Biochemist: How does a binder grip a site made largely of hydrophobic side chains and glycines, where backbone supplies many of the hydrogen-bonding groups? That is the problem with the sulfur carrier protein of Vibrio gazogenes.

The target: MEKISLVPSVVMMIAMTREDEMNIQIMLNEAVYTFPAGITLAQVISQLHLPEQGCVFALNEQVMTKSRWSQVMLNDGDQISLFQVIAGG

The starting design, a 92-residue minibinder: SYEEEVDEIEEQVDEVMEEIEEAVAEAEADPSKAPELEPKWLEGLQRMNRLFMRLKKIRLAEVSPRIRRKIKRLKRRIKRKKISLIDFINQQ

Structural biologist: The structures and binding effects here are all computed, not measured. The binder starts with helix 2 against the target's A58, E61, V63 and F83, and helix 3 along its C55, V56, Q84 and V85. Each trial changes one binder residue in the template, the best design so far, and is compared with it.

Biochemist: What does Q46→R do, in helix 2?

Structural biologist: Predicted affinity rises, and R46 enters the template. Glutamine only packs against the target's F83. Arginine keeps that contact and adds a salt bridge to E61 and a hydrogen bond to S81, so its long, positively charged side chain seems well matched to this spot.

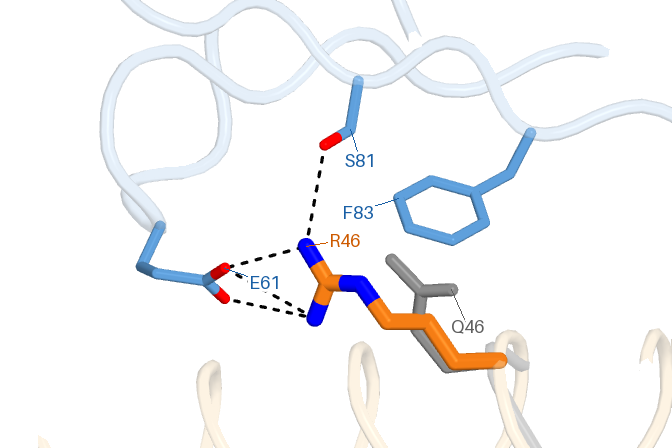
Q46→R beside the target's E61, S81 and F83, with the old side chain gray, the new one orange and target residues blue. Here and below, any dashes link polar atoms that lie close in one sampled model; the text counts only contacts that most of the models share.

Biochemist: And R46→F?

Structural biologist: It is predicted to bind far worse, so arginine stays. The ring still meets the target's F83 but has no charge for E61 or hydrogen-bonding group for S81. Losing those links probably accounts for much of the drop.

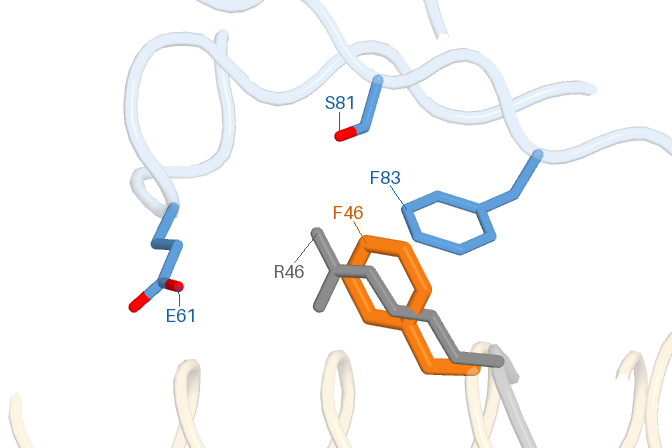
R46→F with the target's E61, S81 and F83.

Biochemist: What about M53→D, further along that helix?

Structural biologist: Predicted affinity holds steady, and the template keeps methionine. Neither residue makes a lasting target contact, which may be why the new charge matters so little.

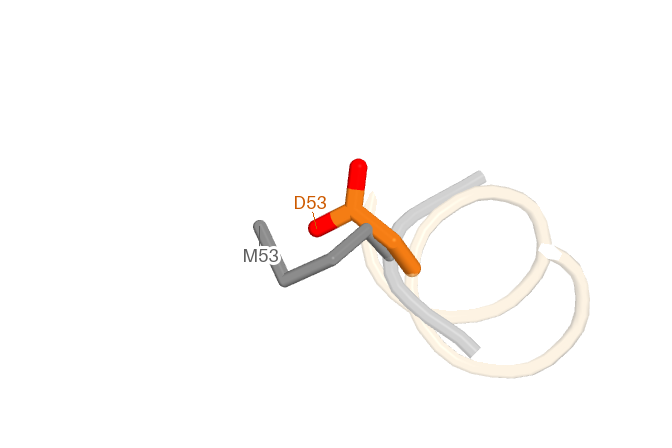
M53→D, with no target residue near enough to draw.

Biochemist: Next door, F52→Y adds a hydroxyl.

Structural biologist: The design is predicted to bind about as well, and F52 stays. Phenylalanine rests on the target's terminal G89 and tyrosine on A87, apparently an even trade.

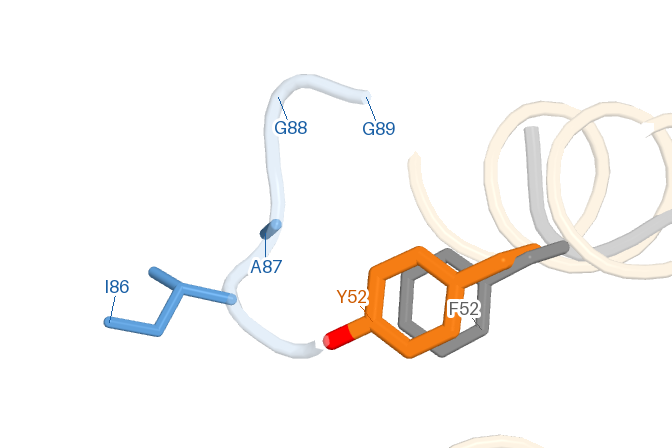
F52→Y with the target's I86, A87, G88 and G89.

Biochemist: How does K75→S fare, in helix 3?

Structural biologist: Predicted affinity is essentially unchanged, so lysine remains. In this template, neither side chain engages the target consistently.

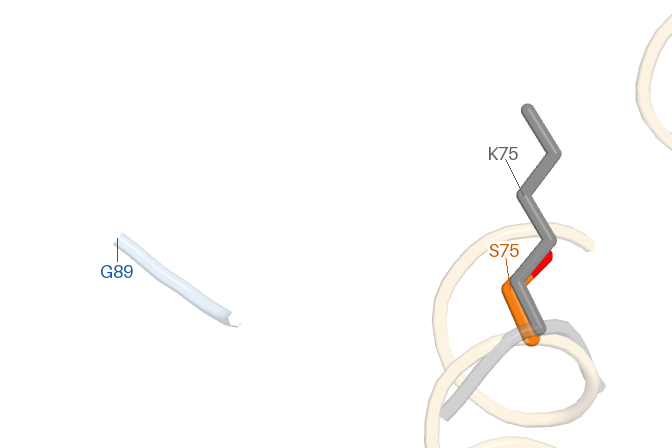
K75→S near the target's G89.

Biochemist: Back in helix 2, what comes of L45→Q?

Structural biologist: Predicted affinity falls sharply, and the change is dropped. Leucine lies against the target's F83, whereas the glutamine variant has no reliable placement on the target. I infer that a polar amide suits this hydrophobic contact poorly.

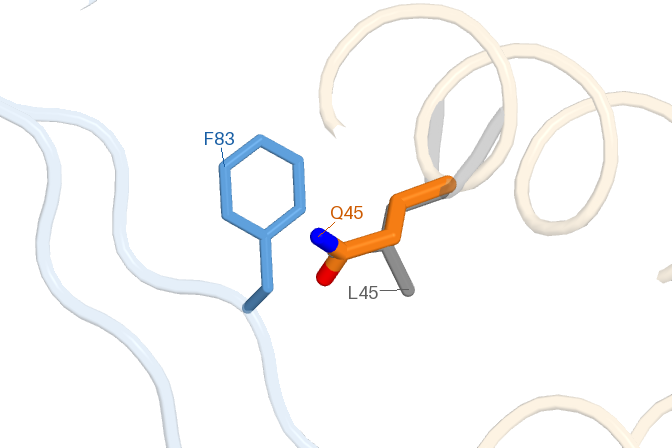
L45→Q, overlaid on the template's pose, with the target's F83.

Biochemist: And K82→N, in helix 3?

Structural biologist: That variant is predicted to bind better and becomes the template. Lysine hydrogen-bonds to the target's backbone at Q84. Asparagine bonds to the backbone of target I86 instead, and packs against that residue. The binder's K79 also gains contact with target I86 and a hydrogen bond to the G88 backbone. The shorter side chain may let the target's tail settle along the helix.

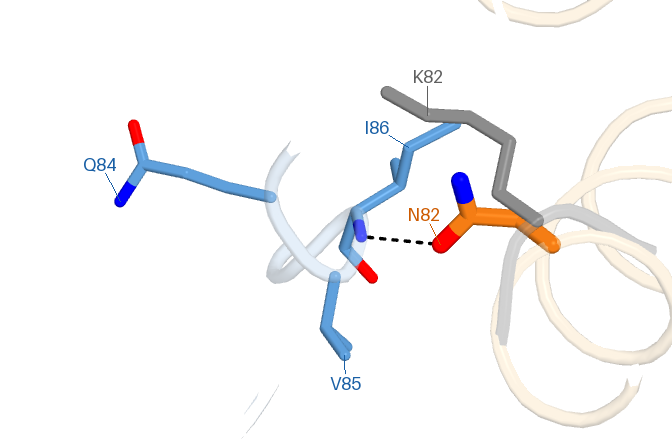
K82→N with the target's Q84, V85 and I86.

Biochemist: What happens with L45→R?

Structural biologist: It is predicted to bind much worse, so leucine stays. Leucine's packing on the target's F83 again gives way to a complex too uncertain to interpret. A large, charged group is probably hard to accommodate there.

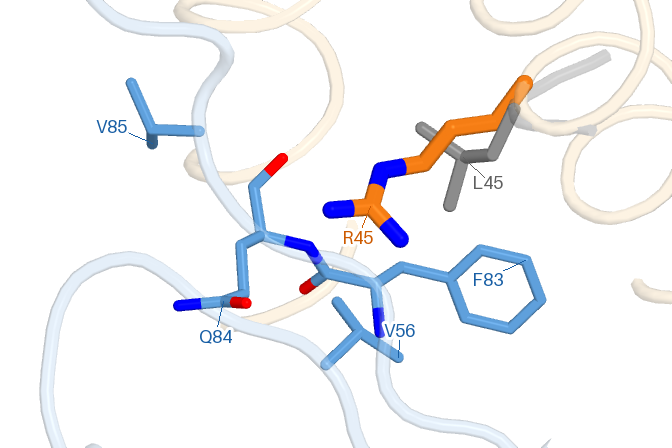
L45→R, overlaid on the template's pose, with the target's V56, F83, Q84 and V85.

Biochemist: I83→K puts a charge into helix 3. What follows?

Structural biologist: Predicted affinity rises, and K83 is carried forward. Both residues pack against the target's V85, which lysine can do with its hydrocarbon stem. No new interaction appears, so the contacts leave the gain unexplained.

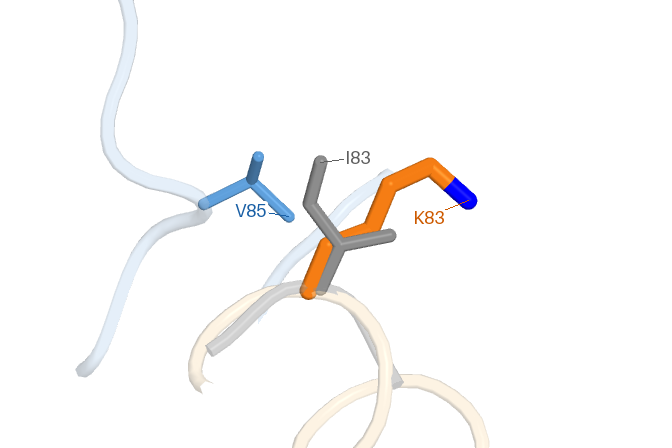
I83→K with the target's V85.

Biochemist: And N82→Y beside it?

Structural biologist: The design is predicted to bind worse, and asparagine is retained. Tyrosine spreads over the target's Q84, V85 and I86, while the binder's own I86 picks up target F83. But the backbone hydrogen bond moves from target I86 back to Q84, as with lysine. The position of that bond may matter more than extra packing.

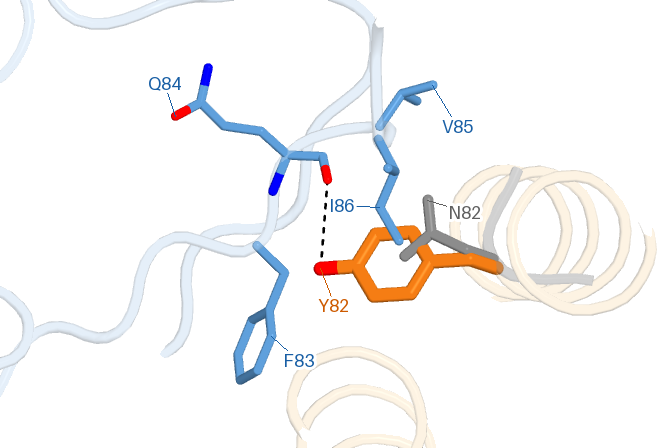
N82→Y with the target's F83, Q84, V85 and I86.

Biochemist: What about a small side chain, with L45→S?

Structural biologist: Predicted affinity falls, and leucine keeps its place. Serine still touches the target's F83, but the binder's L42 loses target A58, and N82 shifts its hydrogen bond from the target's I86 to Q84. Leucine's hydrophobic bulk may help seat both helices.

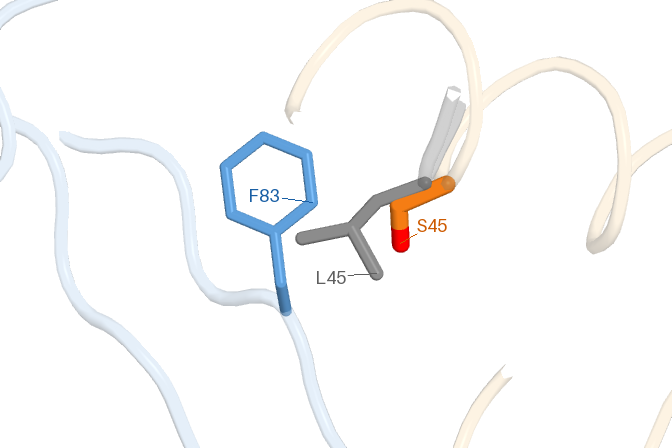
L45→S with the target's F83.

Biochemist: K79→R keeps the charge in helix 3. How does it compare?

Structural biologist: There is little difference in predicted affinity, so K79 stays. Arginine still packs on the target's I86 and lies against G88, but lacks lysine's hydrogen bond to that glycine's backbone. The binder's K75, which in this template touches target G89 and bonds to its backbone, loses both contacts. These links to the very tip seem dispensable.

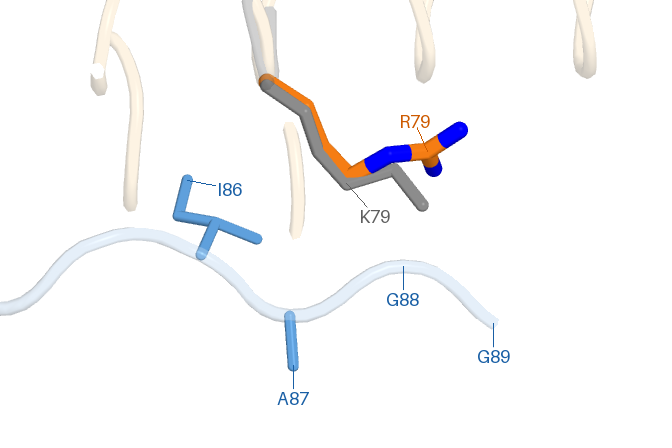
K79→R with the target's I86, A87, G88 and G89.

Biochemist: What does N49→H do, in helix 2?

Structural biologist: It is predicted to bind much as before, and is not adopted. Asparagine only grazes the target's F83 and I86, and histidine just brushes the latter.

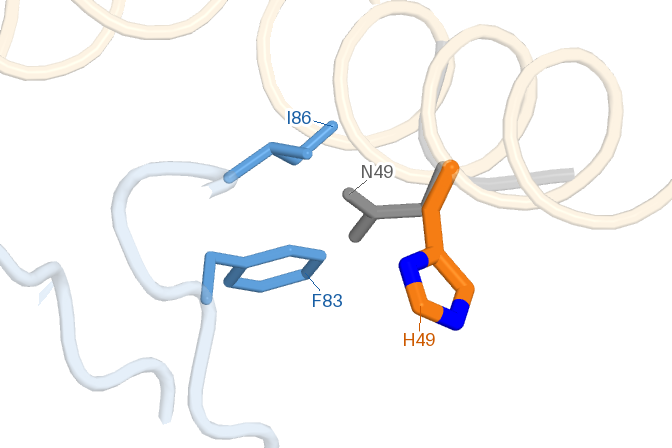
N49→H with the target's F83 and I86.

Biochemist: And N49→S?

Structural biologist: Again predicted affinity hardly moves, leaving N49 in place. Serine keeps only the faint contact with target I86. This position seems too peripheral to distinguish among these polar side chains.

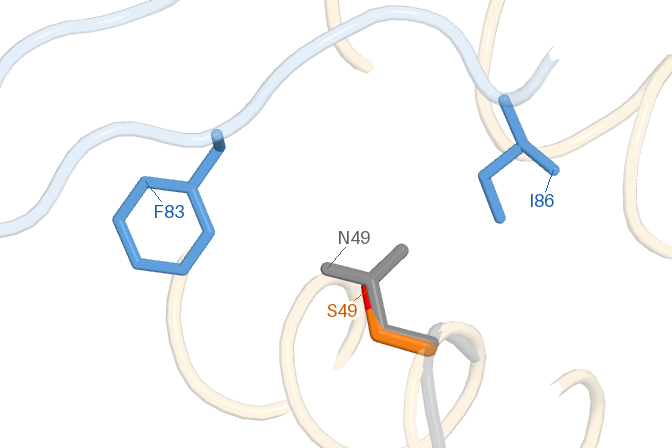
N49→S with the target's F83 and I86.

Biochemist: What of I78→L, in helix 3?

Structural biologist: Predicted affinity stays level, and isoleucine remains. Both isomers merely skim the target's I86, so moving the branch probably alters little.

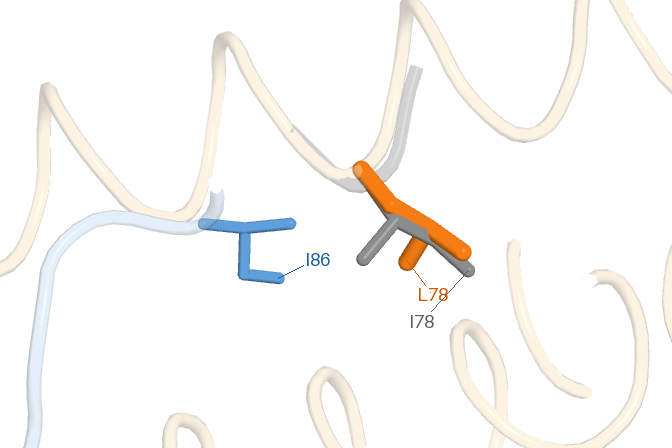
I78→L with the target's I86.

Biochemist: And an aromatic ring, with L45→F?

Structural biologist: It is predicted to bind about equally well, so the template keeps leucine. Phenylalanine retains the target's F83 and reaches V56, and the binder's I86 gains target G54. Meanwhile, binder L42 loses target V63, and binder K83 loses target V85. A larger hydrophobic group appears to fit, with the gains and losses cancelling.

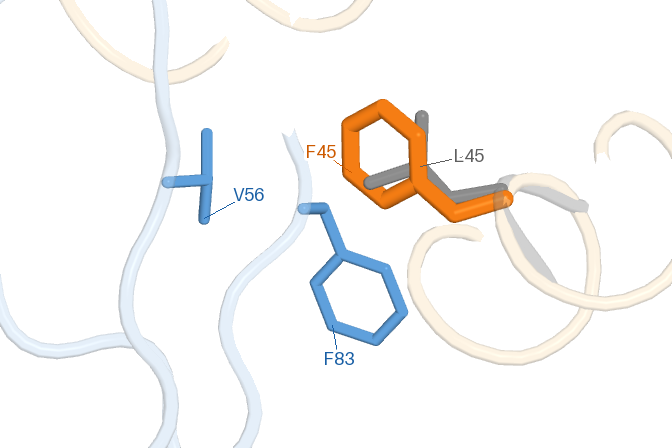
L45→F with the target's V56 and F83.

Biochemist: Which design comes out best overall?

Structural biologist: The one carrying Q46→R, K82→N and I83→K. It is predicted to bind far better than the start, and its interface is modelled with confidence.

Its sequence: SYEEEVDEIEEQVDEVMEEIEEAVAEAEADPSKAPELEPKWLEGLRRMNRLFMRLKKIRLAEVSPRIRRKIKRLKRRIKRKNKSLIDFINQQ

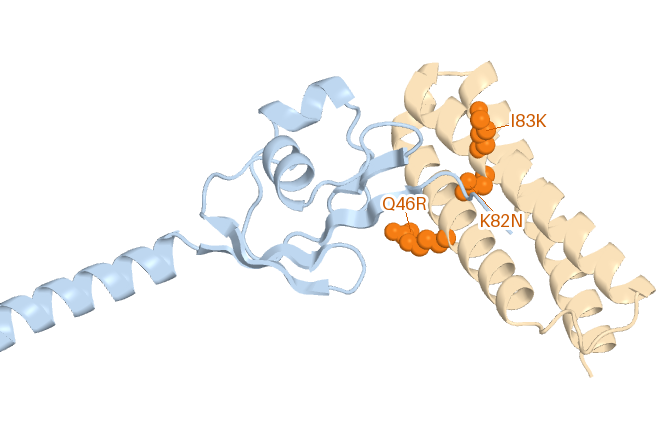
The final complex, with the target pale blue, the binder pale orange and the side chains changed by Q46→R, K82→N and I83→K as orange spheres.

Biochemist: So what does this target want from a binder?

Structural biologist: The predictions favor a hydrophobic center with well-placed polar groups around it. In helix 2, that means leucine or phenylalanine at 45 against the target's F83, and arginine at 46. Its salt bridge to target E61 persists in the final model, though the S81 bond does not. In helix 3, they favor the short amide of N82, bonded to the backbone of target I86, and lysine over isoleucine at 83, for reasons still unclear.

The binder's L42, I86 and I89 supply further packing, while its E38 and N90 bond to the target's backbone at V63 and C55, although no trial tests these positions. Binder positions 49, 52, 53, 75, 78 and 79 tolerate the changes tried without benefiting. What the predictions disfavor is a polar or charged residue at 45, phenylalanine at 46, and tyrosine at 82, despite its broader contact.